The target is the bacterial cell division protein ZapA.

Target sequence: MTEEKRTLKVNIYGTEYPIRGQADVDYILKVADYLDQKMREIDQQLSQKSALKVAILAALNITDELFRNRLEKAELVEKYERKIQELLNLLGDISDSEASVNF

Starting binder: MIDDLTNDELKAALKALMTAYNEYYGDEDGGFEFEVDPDSDDEDDLASGFIAVALKYAAKFLRRLNS

All structures and effects on binding described here were computed by prediction, not measured in a laboratory.

## Round 1

With methionine 1 to valine and serine 48 to phenylalanine, the binder's predicted engagement with the target remained steady. At the binder's N-terminus, valine lost a backbone hydrogen bond to target Leu90. In its second helix, phenylalanine rested against target Tyr17, which serine had only grazed. Neither substitution was kept.

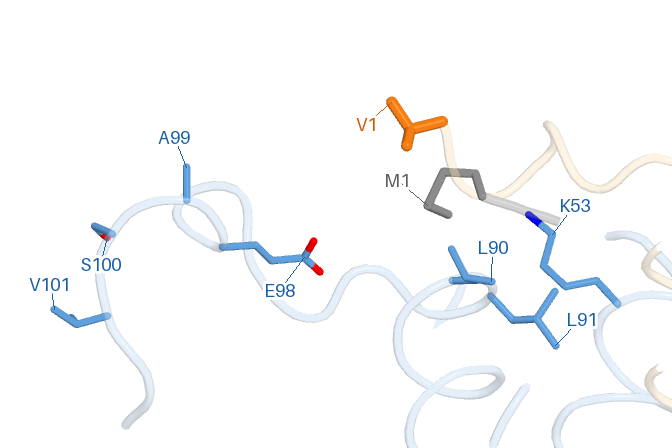
Methionine 1 to valine near target Leu90 and Leu91, with the old side chain gray, the new one orange and target residues blue. Only one of the repeated predictions is pictured each time, with dashes for its possible hydrogen bonds; only those that persist from model to model count as bonds in the text.

## Round 2

It would seem that tyrosine 24 to phenylalanine and glutamate 33 to lysine left predicted affinity where it was. In the binder's first helix, removing the hydroxyl exchanged hydrogen bonds to target Arg70 and Glu72 for nonpolar contact with Phe67. In its central loop, lysine forfeited the salt bridge to target Lys5. These polar contacts appeared dispensable here, but the starting design stayed.

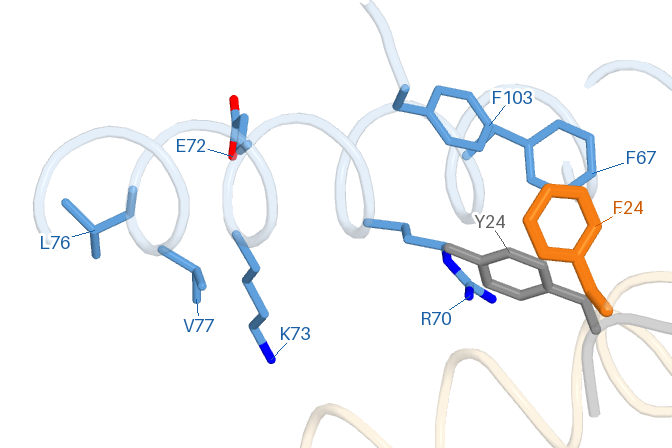
Tyrosine 24 to phenylalanine beside target Phe67, Arg70 and Glu72.

## Round 3

As for phenylalanine 34 to methionine, the binder ended up binding better in the prediction. Phenylalanine in this loop position had contacted target Ile19; methionine reached both Ile19 and Tyr17. Binder Gly31 also gained a backbone hydrogen bond to target Ala23. A flexible side chain may have let the loop settle better along the target's strand. This became the running best.

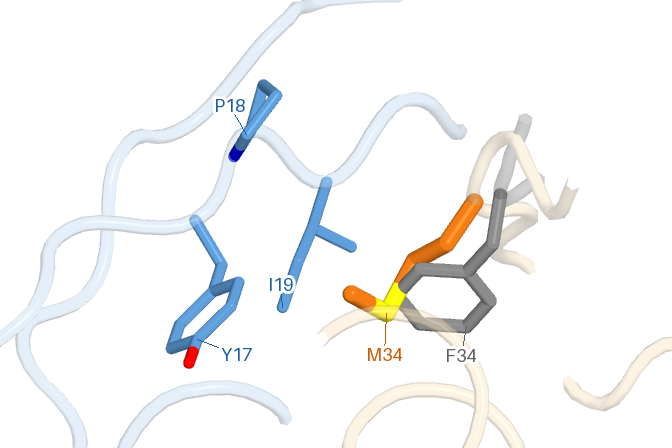
Phenylalanine 34 to methionine beside target Tyr17, Pro18 and Ile19.

## Round 4

The binder with leucine 10 to alanine was a comparable predicted hit to the running best. Leucine, in the first helix, had only brushed target Leu52 and Ile56, and alanine still brushed Ile56. The larger side chain apparently contributed little. The substitution was not kept.

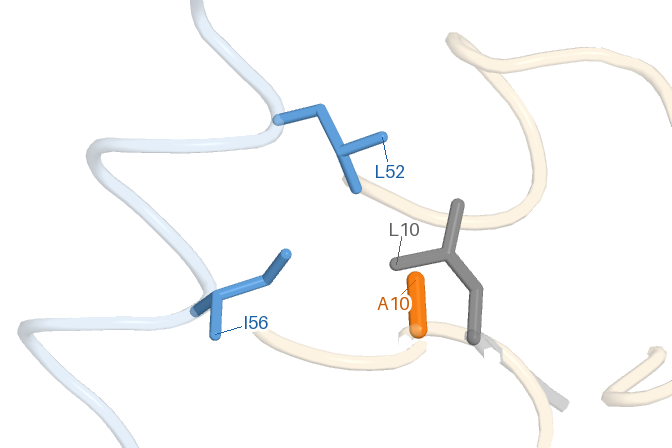
Leucine 10 to alanine near target Leu52 and Ile56.

## Round 5

With methionine 34 to phenylalanine and isoleucine 51 to alanine in place, the binder was predicted to fall far short of the running best. Isoleucine in the second helix had nestled among target Ile12, Tyr17, Leu35, Met39 and Ala55; alanine reached only Tyr17. Position 34 lost its own contact with Tyr17. Emptying a hydrophobic pocket was a plausible cost, though inseparable here from the loop change. Both were discarded.

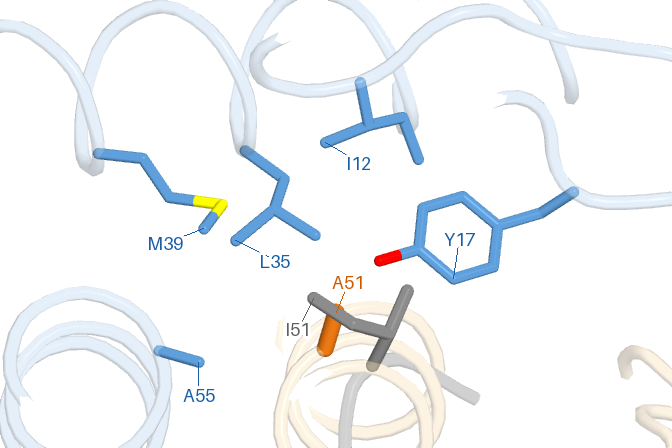
Isoleucine 51 to alanine among target Ile12, Tyr17, Leu35, Met39 and Ala55.

## Round 6

Put simply, serine 48 to alanine and serine 67 to glutamine made the modelled binder stick more tightly. Alanine settled against target Tyr17, while the binder's last residue had no stable contact before or after. Alanine suits both a helix and an aromatic neighbor, although its share of the gain was unknown. Contact alone seemed insufficient, since Phe48 had also reached Tyr17 in round 1. Both were carried forward.

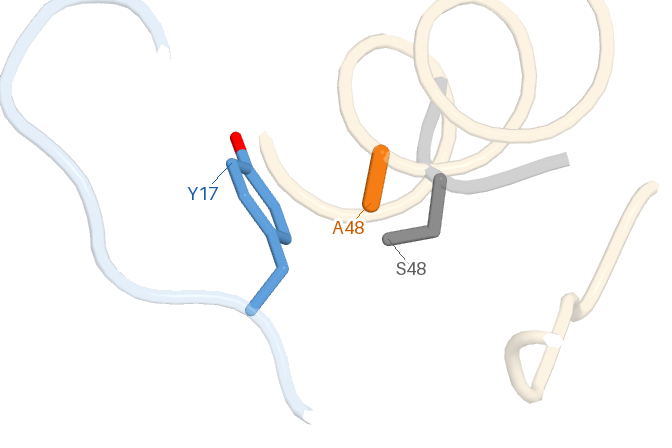
Serine 48 to alanine beside target Tyr17.

## Round 7

With methionine 34 to phenylalanine alone, predicted engagement with the target faded. The ring retained target Tyr17 and Ile19 and even added Pro18, so the local contacts did not explain the loss. The result did agree with round 3, and methionine stayed.

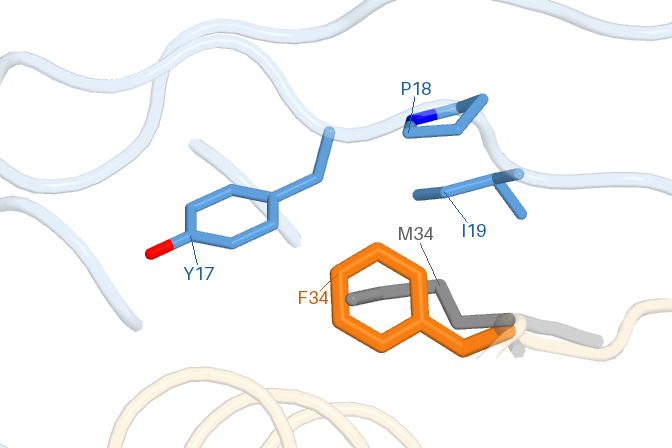
Methionine 34 to phenylalanine beside target Tyr17, Pro18 and Ile19.

## Round 8

It would seem that leucine 17 to arginine and tyrosine 25 to phenylalanine, both in the first helix, left predicted affinity lower. Leucine had lain against target Leu87, whereas arginine only skimmed Leu60 and Thr63. Phenylalanine lost tyrosine's hydrogen bond to target Glu72 and met Leu66 instead, and the binder shifted on the target. Either a charge near nonpolar surface or the missing hydroxyl could have been responsible. Neither was kept.

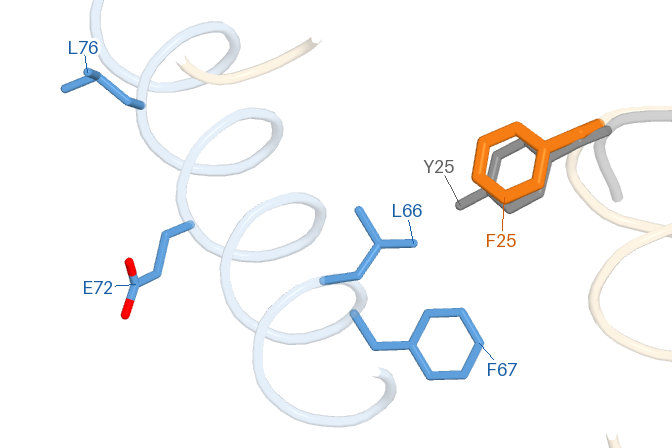
Tyrosine 25 to phenylalanine near target Leu66 and Glu72.

## Round 9

As for glutamate 9 to lysine and leucine 62 to glutamate, the binder ended up with far worse predicted binding. Position 9, in the first helix, stayed clear of the target. Leu62, in the second, had covered target Val31 and Tyr34. Glutamate formed a salt bridge with Lys30 but lost Tyr34 and brought a charge against Val31, probably a poor exchange on this hydrophobic patch. The pair was dropped.

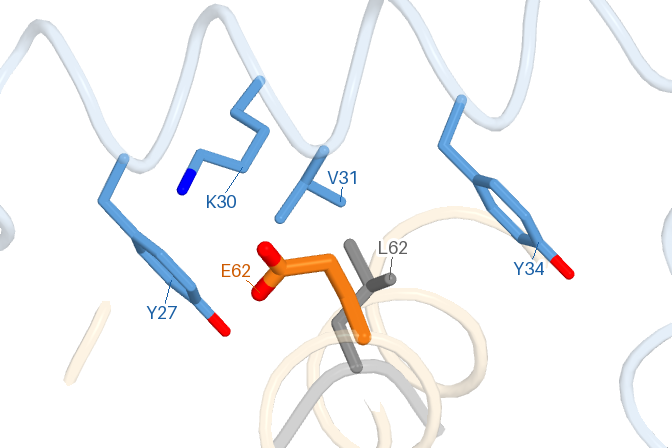
Leucine 62 to glutamate among target Tyr27, Lys30, Val31 and Tyr34.

## Round 10

The binder with valine 36 to methionine and phenylalanine 61 to methionine was predicted to be on a par with the running best. Loop position 36 made no lasting contact either way. In the second helix, Met61 retained target Tyr34 and Glu65 but lost Leu66 and Leu71, suggesting that the ring was not essential in this setting. Neither was adopted.

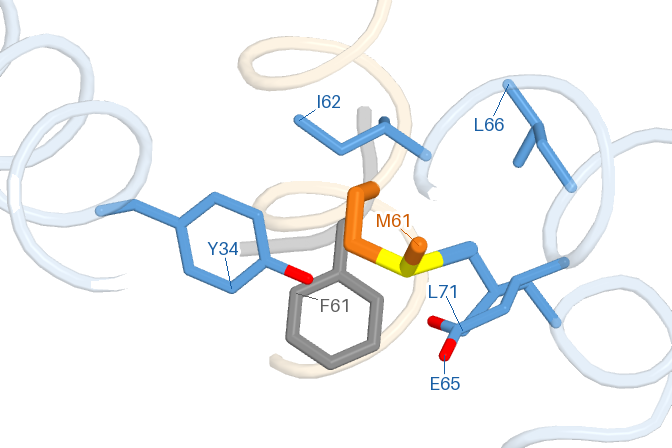
Phenylalanine 61 to methionine near target Tyr34, Glu65, Leu66 and Leu71.

## Round 11

With phenylalanine 61 to tyrosine and arginine 64 to glutamate in place, the binder was predicted to outbind the running best. Tyrosine retained target Tyr34, Glu65 and Leu66 and exchanged Leu71 for the polar Asn69. Near the second helix's end, arginine had paired with target Glu72; glutamate instead formed a salt bridge with Arg70 and a backbone hydrogen bond to Lys73. An acid plausibly suited these basic neighbors better, though neither substitution was tested alone. Both were carried forward.

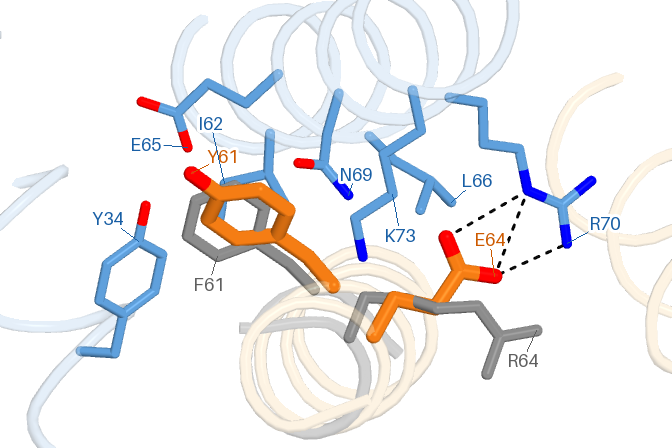
Phenylalanine 61 to tyrosine and arginine 64 to glutamate near target Tyr34, Asn69, Arg70 and Lys73.

## Round 12

Put simply, glycine 31 to proline and glutamate 35 to aspartate, both in the central loop, made the modelled binder stick less tightly. Proline touched target Tyr27 but lost glycine's backbone hydrogen bonds to Gln22 and Ala23. Aspartate gained a salt bridge to target Arg20, which glutamate had hardly reached. Proline's rigidity and lack of an amide hydrogen may have outweighed that gain. Both were set aside.

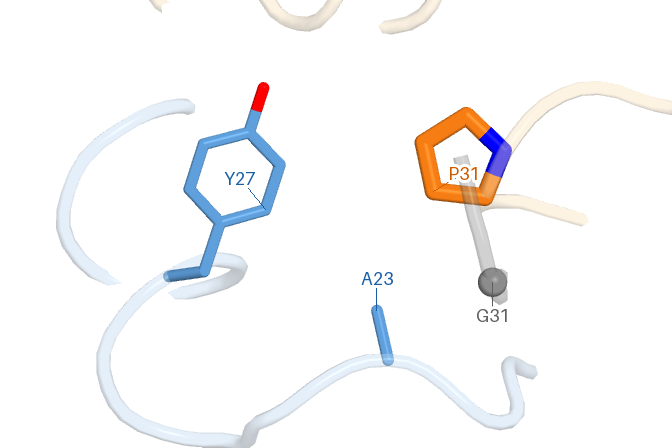
Glycine 31 to proline near target Ala23 and Tyr27, with the old binder laid onto the new pose.

## Round 13

With isoleucine 2 to phenylalanine and tyrosine 57 to lysine, predicted engagement with the target faded sharply. Near the N-terminus, phenylalanine added target Lys53 and Leu91 to the existing Ile56 and Leu57 contacts. In the second helix, tyrosine had covered target Thr63 and Leu66; lysine hydrogen-bonded to Thr63 but left Leu66. Lost aromatic coverage was one possible cause, and extra bulk at position 2 another. Neither was kept.

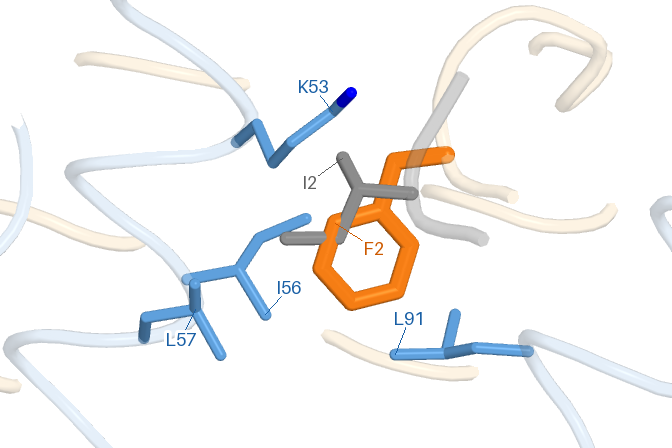
Isoleucine 2 to phenylalanine among target Lys53, Ile56, Leu57 and Leu91, with the old binder laid onto the new pose.

## Round 14

It would seem that glutamate 33 to aspartate and tyrosine 61 to methionine left predicted affinity much lower. The shorter acid kept its backbone hydrogen bond to target Arg20 but lost salt bridges to Lys5 and Arg20. Methionine lost target Asn69. Lys33 and Met61 had each been tolerated in earlier designs, so the cost may have depended on the combination or the changed surroundings. Both were discarded.

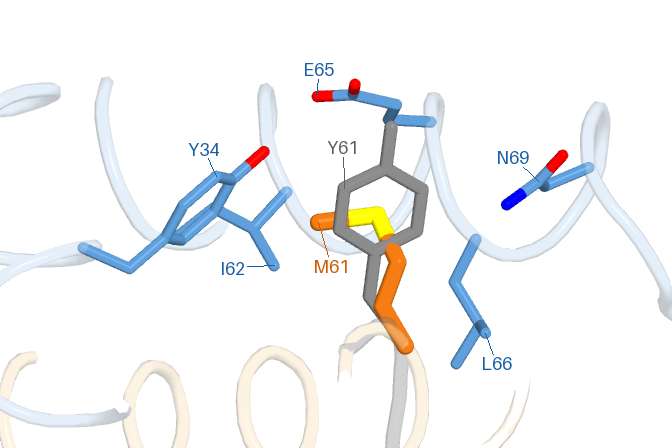
Tyrosine 61 to methionine near target Tyr34, Glu65, Leu66 and Asn69, with the old binder laid onto the new pose.

## Round 15

As for methionine 34 to phenylalanine and glutamate 64 to glutamine, the binder ended up binding far worse in the prediction. Position 34 lost target Tyr17. Neutral glutamine lay against target Leu66 and Arg70, without the salt bridge or the hydrogen bond to Lys73. The drop exceeded that from phenylalanine alone in round 7, suggesting that the charge mattered too. The running best stood.

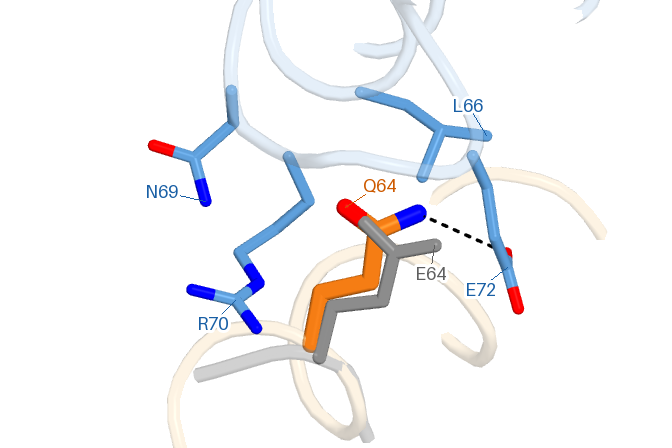
Glutamate 64 to glutamine near target Leu66 and Arg70, with the old binder laid onto the new pose.

## Round 16

The binder with threonine 19 to aspartate and glycine 31 to proline was a weaker predicted hit than the running best. Position 19, in the first helix, made no stable contact in either form. Proline touched target Tyr27 and retained the backbone hydrogen bond to Ala23, but again lost the one to Gln22. As the change shared with round 12, proline was the likelier cause. Neither was kept.

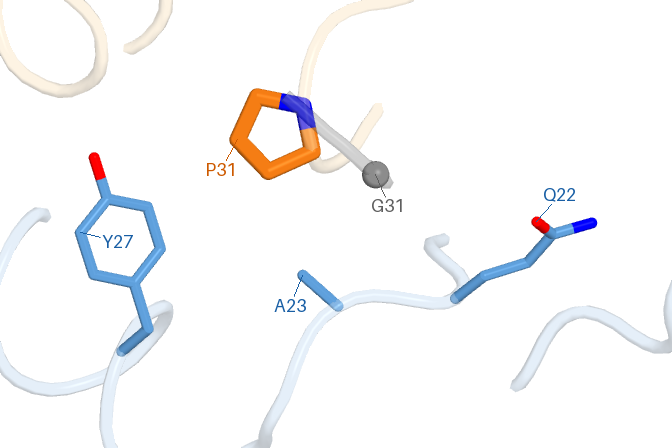
Glycine 31 to proline near target Gln22, Ala23 and Tyr27.

## The resulting design

The overall best came from round 11, combining Met34, Ala48, Tyr61, Glu64 and Gln67. It was predicted to bind far better than the starting design, with a confidently modelled interface.

Final binder: MIDDLTNDELKAALKALMTAYNEYYGDEDGGFEMEVDPDSDDEDDLAAGFIAVALKYAAKYLRELNQ

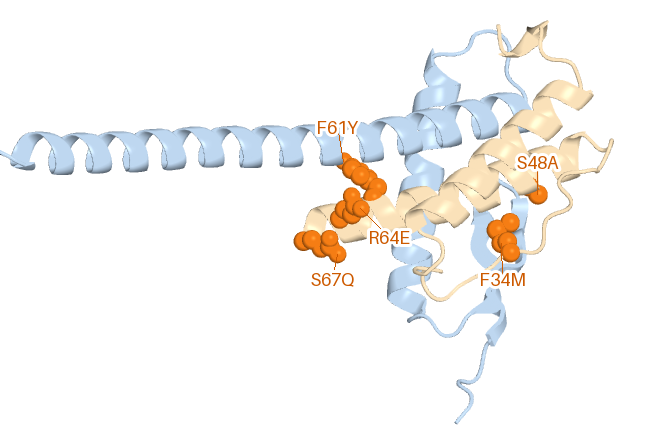
The final complex, with the target pale blue, the binder pale orange and side chains differing from the start as orange spheres.

## What the target wants

The predictions favored a largely nonpolar second helix, with binder Ile51 filling the pocket around target Ile12 and Met39, Tyr57 covering Thr63 and Leu66, and Leu62 covering Val31 and Tyr34. Binder Phe50, Ala54, Leu55 and Ala58 completed this face but were never varied. Alanine at 48 beside target Tyr17, tyrosine at 61 beside Asn69 and an acid at 64 facing Arg70 were also favored, each as part of a pair.

In the binder's loop, the predictions favored flexible methionine at 34, the only gain traced to a single substitution, and glycine at 31 for backbone pairing. Evidence for the salt bridges of Glu33 was mixed.

They argued against phenylalanine at 34 and, less directly because the substitutions came in pairs, against proline at 31, shrinking Ile51, neutralizing Glu64 and placing charges at 17, 57 or 62.